User: The target is a DUF1871 family protein from Sphingomonas, and the binder is a small designed protein. All structures and binding effects discussed here are computed predictions, not measurements.
Target sequence: MIPKLEAIKHLFLHEWDPIGVVEFPEAADEYDSYALRVFTALHSGATEQDIADYLTWLELDHMGLSVSSGRSEAIACKVIEIHASVPSA
Starting binder, the first working design: MTRKEKLKILVKEMRKAFLSAKEFKEFLEAIRDEDSSIADIIDLIIEIAEKEFASSEEKAWEKIEKILQ
Trial 1 makes three changes to the binder: L10R and K16I in helix 1, and E23P in helix 2. What does each residue do beforehand, and how does the variant fare?

Expert: In the starting design, binder L10 rests against target I2, K16 forms a salt bridge with target D29, and E23 forms one with target R37. With all three replaced, the modelled interaction gets much weaker, and the working design stays as it was. The variant has no reliable predicted pose, so its new contacts can't be read. The set removes two charges that had partners and puts a charge where a greasy side chain sat, which probably hurts, but the trial can't say which change matters most.

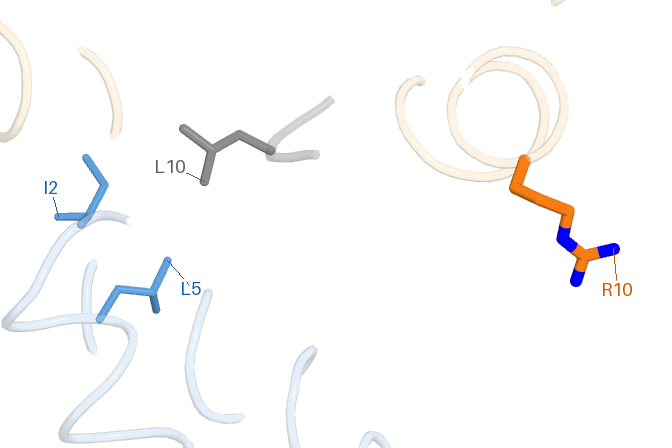
Close-up of L10R laid onto the earlier design's pose, with the old side chain in gray, the new one in orange and target residues I2 and L5 in blue. Each close-up shows one of several predicted models, with close polar atoms joined by dashes; some don't hold up in repeat predictions, and the text doesn't count them.

User: Trial 2 is a single change, E5D, near the start of helix 1. Does E5 touch the target at all?

Expert: Not steadily. Even so, the modelled interaction gets weaker with D5, and the change is dropped. No dependable pose comes out for this variant either. Both residues are acidic and differ by only one carbon in length, so the contacts offer no explanation.

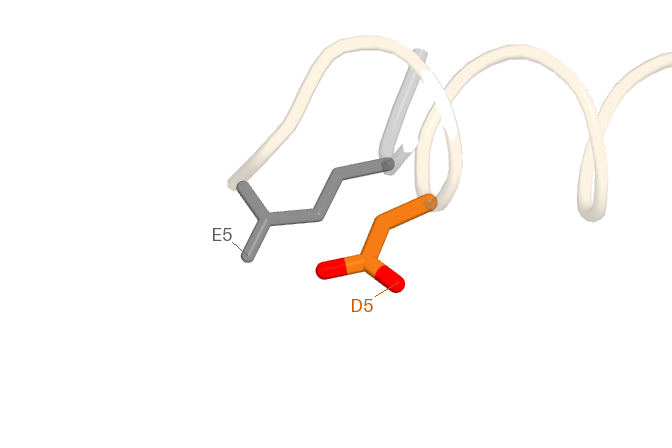
Close-up of E5D, where no target residue is close enough to be drawn.

User: Trial 3 combines M1D at the binder's first residue, E13D in helix 1 and D35N in the loop after helix 2. What are those three doing?

Expert: Binder M1 only grazes the target's own M1. E13 has a salt bridge with target K9, though it also sits near target E6, which carries the same charge. D35 lies against target I2. Together the changes make the modelled interaction much weaker, and none is kept. The model can't place the variant with confidence. One possible factor is that aspartate, being shorter than glutamate, reaches K9 less easily, but the three effects can't be separated.

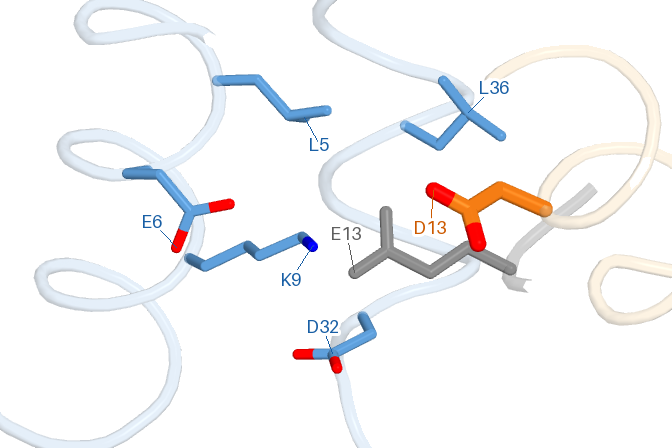
Close-up of E13D, with target residues L5, E6, K9, D32 and L36.

User: In trial 4 the changes are E23G and E34D in helix 2, and E52D in helix 3. Which of these residues face the target?

Expert: Two of them. E23 holds its salt bridge with target R37. E34 is busier: it touches I2, K4, F39 and H43 on the target, with a salt bridge to K4 and a hydrogen bond to H43. E52 has no steady contact. The result is a much weaker modelled interaction, so the working design doesn't change. Again there is no trustworthy pose to inspect. Glycine can't replace the charge that pairs with R37, a likely part of the loss, though E34D may contribute too.

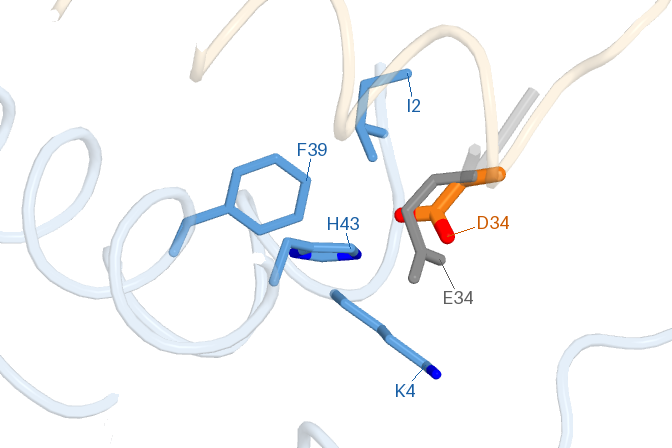
Close-up of E34D laid onto the earlier design's pose, with target residues I2, K4, F39 and H43.

User: Trial 5 is A17E, in helix 1. What surrounds that alanine?

Expert: The side chain of A17 sits against target S33, and its backbone hydrogen-bonds to target R37. With glutamate there, the modelled interaction gets weaker, and A17 stays. The predicted pose is too uncertain to show what E17 does. Glutamate is far larger than alanine, so crowding at this close contact is a reasonable guess.

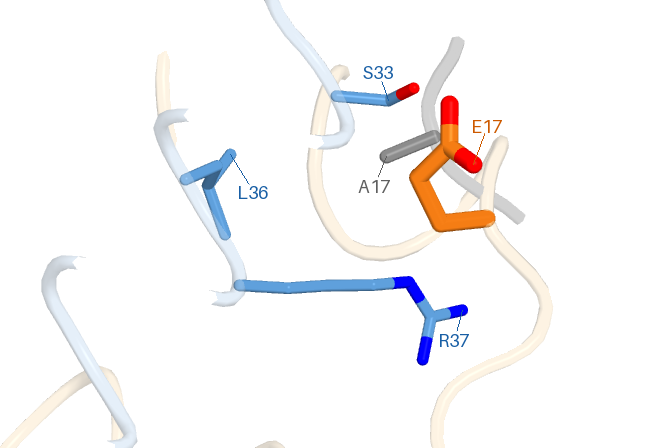
Close-up of A17E, with target residues S33, L36 and R37.

User: Trial 6 brings E34D back, this time with M14F in helix 1 and F53L in helix 3. Do the two partners touch the target?

Expert: Neither M14 nor F53 has a steady contact with it, while E34 still has its full set: I2, K4, F39 and H43. The modelled interaction becomes much weaker, and all three changes are set aside. The model gives no firm pose. E34D has now appeared in two poor combinations, which hints that the shorter acid suits this spot badly, but neither trial tests it alone.

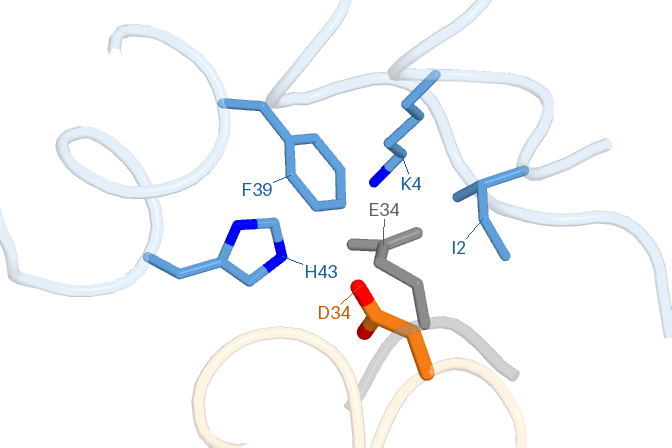
Close-up of E34D, from the set with M14F and F53L, laid onto the earlier design's pose beside target residues I2, K4, F39 and H43.

User: For trial 7, E13Y in helix 1 is paired with E34Q in helix 2. What is at stake?

Expert: Two salt bridges: E13 with target K9, and E34 with target K4. Without them, the modelled interaction is much weaker, and both glutamates remain in the working design. No clear pose emerges. Tyrosine and glutamine are both uncharged, so each target lysine probably loses its partner. How the damage divides between the two positions is unknown.

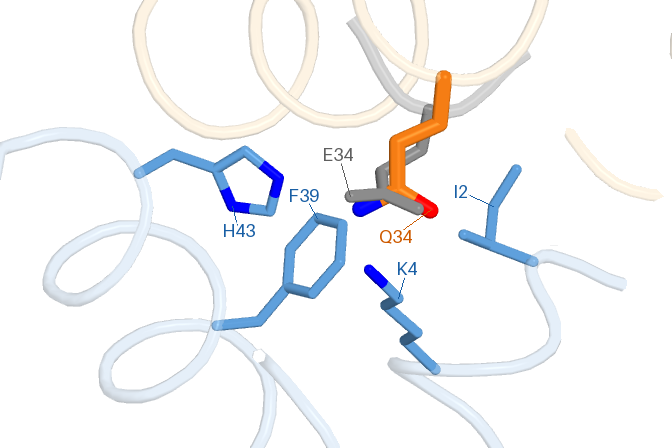
Close-up of E34Q laid onto the earlier design's pose, with target residues I2, K4, F39 and H43.

User: Trial 8 is K16R in helix 1, one positive residue for another. What does K16 have to work with?

Expert: It has a salt bridge with target D29. With arginine, the modelled interaction gets stronger, and R16 is carried forward. R16 now pairs with both D29 and D32 on the target. Arginine's larger charged group may help it serve two acids at once. Elsewhere, binder E34 gains a hydrogen bond to target S88 and a backbone-to-backbone one with A89, and D35 now lies against A89.

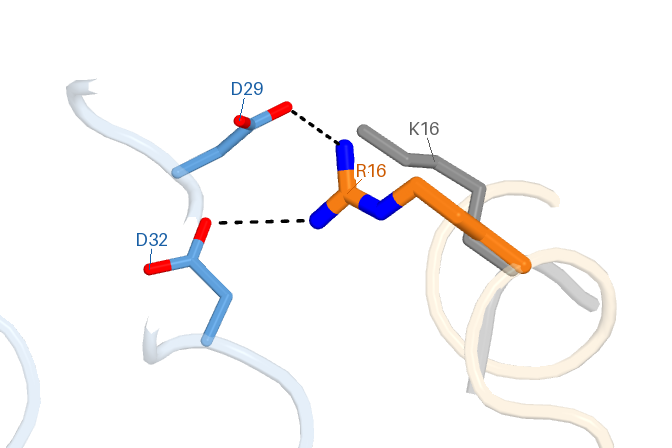
Close-up of K16R, with target residues D29 and D32.

User: Trial 9 trims a side chain in helix 2: I31V. What does I31 lean on?

Expert: Target I2 and F39. The modelled interaction gets stronger with valine, so V31 joins the working design. In this pose V31 keeps I2 but no longer reaches F39. The contacts therefore don't explain the gain.

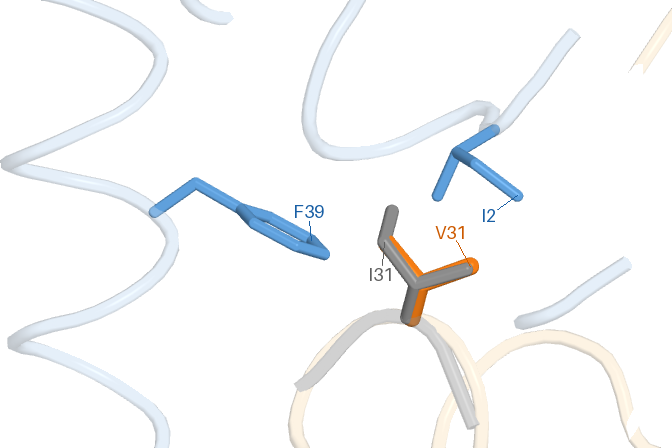
Close-up of I31V, with target residues I2 and F39.

User: Trial 10 has two changes: F18K in the loop after helix 1, and D33T in helix 2. Where do they stand relative to the target?

Expert: Both are at the margins. F18 just brushes target R37, and D33 just brushes target H43. The pair makes the modelled interaction stronger, and both changes are kept. K18 is still only at the edge of R37, while T33 now sits properly against H43. That fuller contact may be part of the gain, but the trial doesn't separate T33 from K18.

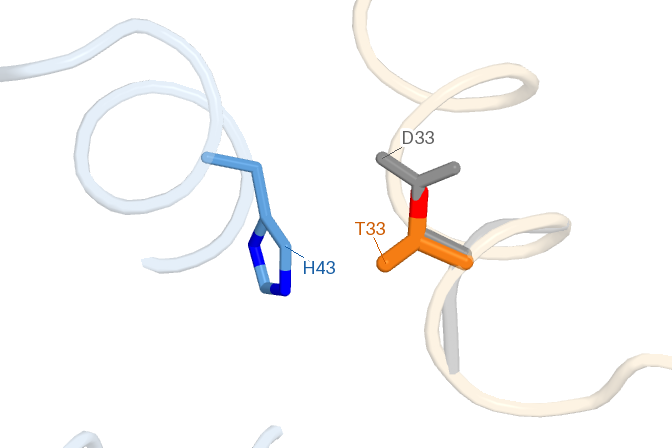
Close-up of D33T, with target residue H43.

User: Trial 11 returns to position 10 in helix 1 with L10G. Is L10 still on I2?

Expert: In the current pose it lies against target M1 instead. Changing it to glycine leaves the modelled interaction much weaker, and L10 stays. G10 barely reaches M1. Glycine has no side chain to offer this greasy patch, which is the likely reason.

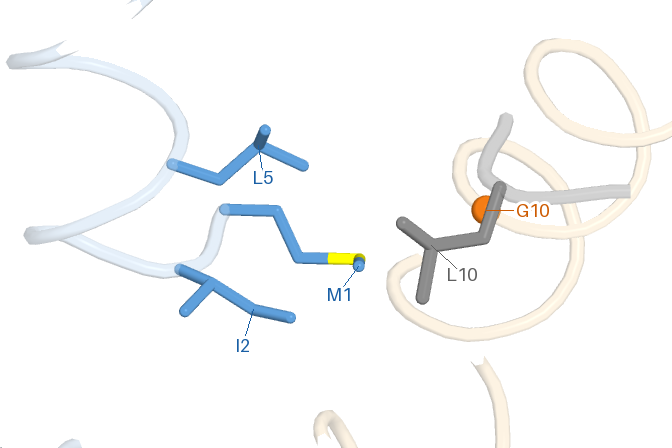
Close-up of L10G, with target residues M1, I2 and L5.

User: Trial 12 is A30G in helix 2, a loss of just one methyl group. What does that methyl touch?

Expert: A30 sits against target F39 and H43. Despite the small size of the change, the modelled interaction gets much weaker, and the alanine remains. The variant's pose is unsettled, so the cause can't be seen directly. Glycine gives up that contact and also tends to loosen helices, and either could matter.

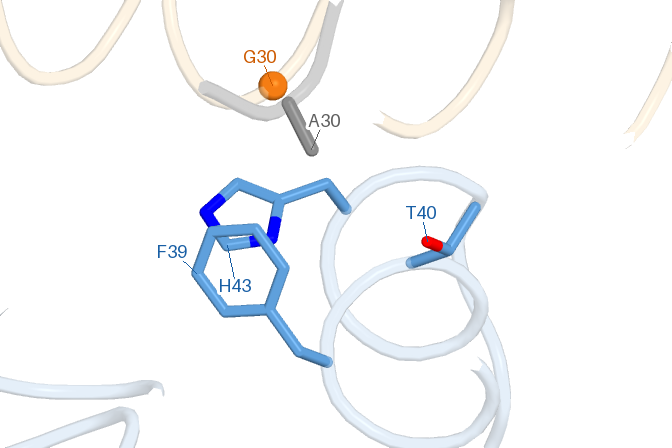
Close-up of A30G laid onto the earlier design's pose, with target residues F39, T40 and H43.

User: Trial 13 joins M1Q at the binder's start with L44Q and A49G in helix 3. Are any of these at the interface?

Expert: Only binder M1, which now rests against target M1. L44 and A49 have no steady target contact. The modelled interaction gets stronger, and all three changes are carried forward. None of the new residues holds a steady contact, and one old contact is gone, so the interface doesn't show where the gain comes from.

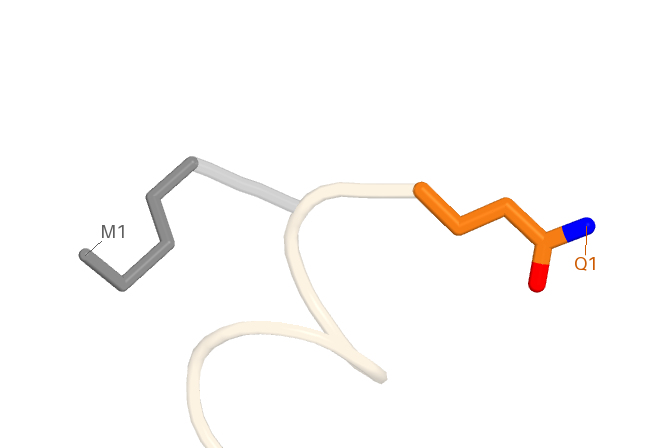
Close-up of M1Q, with the old binder laid onto the new pose and no target residue close enough to be drawn.

User: Trial 14 tests position 23 in helix 2 by itself, with E23K. Is the salt bridge still there?

Expert: Yes, E23 is still paired with target R37. Reversing its charge makes the modelled interaction much weaker, and E23 stays. The variant lacks a dependable pose, but lysine and arginine are both positive, so repulsion in place of attraction is the likely problem. Here the effect belongs to this one change.

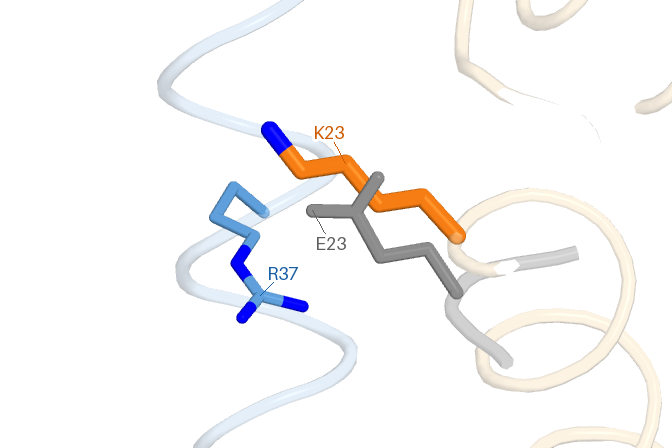
Close-up of E23K, with target residue R37.

User: Trial 15 is L19A, in the loop between helices 1 and 2. What does L19 hold?

Expert: It lies against target L36. With alanine, the modelled interaction gets weaker, and the leucine is retained. A19 is only loosely near R37. Binder M14 picks up a contact with L36, but I9 loses target M1 and A17 loses target S33. Alanine is probably too small to fill the leucine's place.

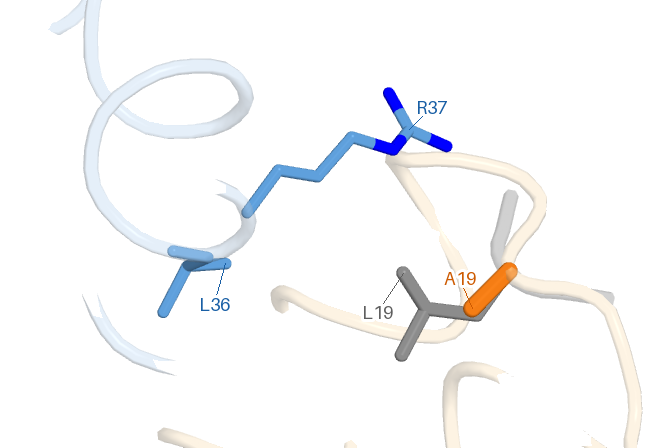
Close-up of L19A, with target residues L36 and R37.

User: Trial 16 is E13F in helix 1. E13 has acidic neighbors on the target, doesn't it?

Expert: It does: E6 and D32, both of like charge. It also keeps its salt bridge with target K9. Phenylalanine makes the modelled interaction much weaker, so E13 stays. No reliable pose is available. Removing the charge should ease the tension with the two acids, yet it also leaves K9 without its partner, and that loss seems to weigh more.

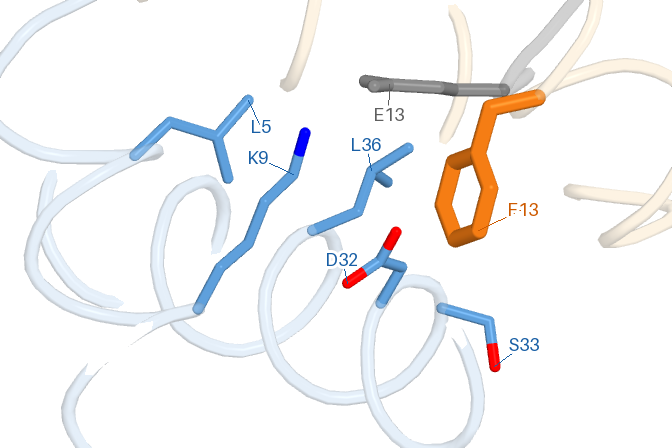
Close-up of E13F laid onto the earlier design's pose, with target residues L5, K9, D32, S33 and L36.

User: Trial 17 goes back to the loop with L19K. The old contact is the same one, to L36?

Expert: Yes, L19 against target L36. With lysine, the modelled interaction gets much weaker, and the change is rejected. K19 ends up near target R37, positive beside positive, which likely disfavors it. Nearby, A17 loses both its contact with S33 and its backbone hydrogen bond to R37.

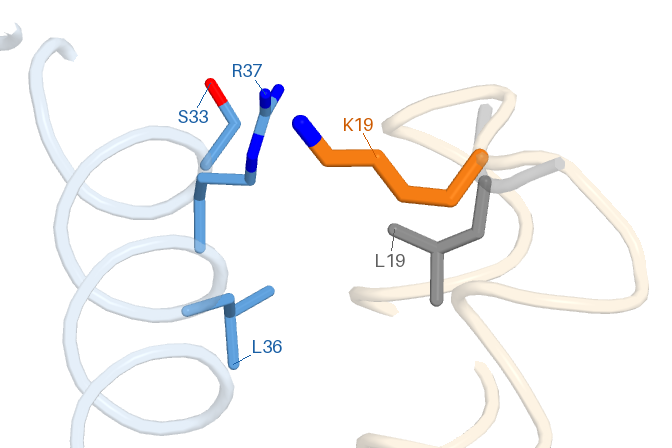
Close-up of L19K, with target residues S33, L36 and R37.

User: Trial 18 changes three residues: K18L in the first loop, A30V in helix 2 and D35A in the loop after it. What do they touch now?

Expert: K18 is marginal to target R37, A30 sits against F39 and H43, and D35 lies against A89. The modelled interaction gets much weaker, and the working design keeps all three old residues. V30 actually touches more of the target, adding T40 to F39 and H43. But A35 hardly meets A89, and three neighbors lose contacts: I9 with M1, V31 with F39 and T33 with H43. Valine's extra bulk may disturb the fit, though the other two changes could share the blame.

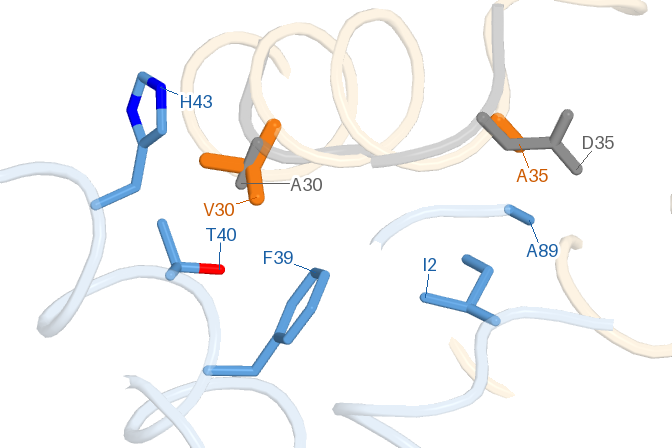
Close-up of A30V and D35A, with target residues I2, F39, T40, H43 and A89.

User: Trial 19 pairs R16N in helix 1 with E26Y in helix 2. What would these replace?

Expert: R16 has a salt bridge with target D29 in the current pose, and E26 is only at the fringe of T40 and S44. The modelled interaction is essentially unchanged, and the working design keeps R16 and E26. N16 has no steady contact, and Y26 is marginal to T40. Either the salt bridge is worth little here or Y26 offsets its loss; the trial can't tell.

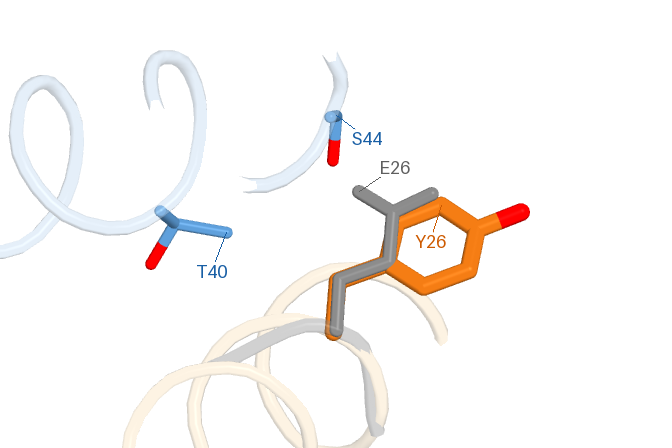
Close-up of E26Y, with target residues T40 and S44.

User: Which design comes out best overall, and how does it compare with the start?

Expert: It is the working design as it now stands, with M1Q, K16R, F18K, I31V, D33T, L44Q and A49G. Its modelled interaction is much stronger than the starting design's, and its predicted interface is confident.
Final binder: QTRKEKLKILVKEMRRAKLSAKEFKEFLEAVRTEDSSIADIIDQIIEIGEKEFASSEEKAWEKIEKILQ

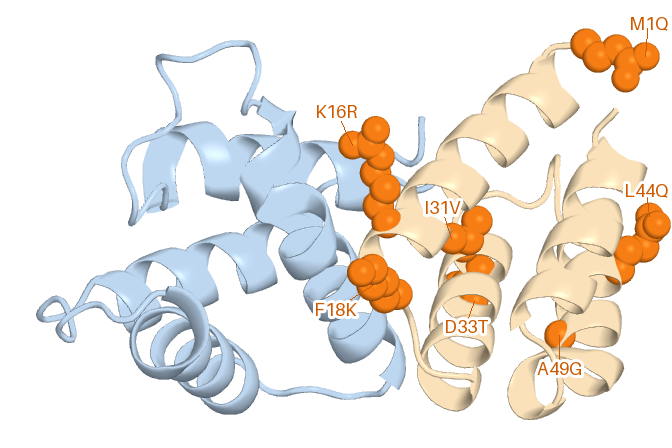
The whole final complex, with the target in pale blue, the binder in pale orange and the side chains that differ from the start as orange spheres.

User: So what does this target want from a binder?

Expert: The predictions favor a two-helix face that matches greasy to greasy and charge to opposite charge. On the greasy side, position 10 needs a real side chain such as leucine, since glycine alone does great harm. Position 19 also favors leucine, to meet target L36; alanine is weaker and lysine much weaker. F27 lies against target L5, L36 and F39, but no trial changes it.

For charge, position 23 favors glutamate opposite target R37, and lysine there is clearly disfavored. Position 13 favors glutamate for target K9, even with acids nearby. Glutamate also looks right at position 34, where it meets K4 and H43, although aspartate and glutamine were tried only alongside other changes. At position 16, arginine improves on lysine near D29, but the neutral result with asparagine and Y26 leaves its importance open.

Fit matters as well. Position 17 favors a small residue, with glutamate disfavored. Position 30 favors alanine: glycine is much weaker, and valine fared badly in a combination. Valine suits position 31, and threonine at 33 looks favorable beside H43, though it arrived together with K18.

What to avoid, then, is a positive charge near R37, the loss of the acids facing K9 and R37, and changes of size at the tight alanine positions. Some effects, such as those of E5D and the M1Q set, have no visible cause at the interface, so contacts alone are an incomplete guide.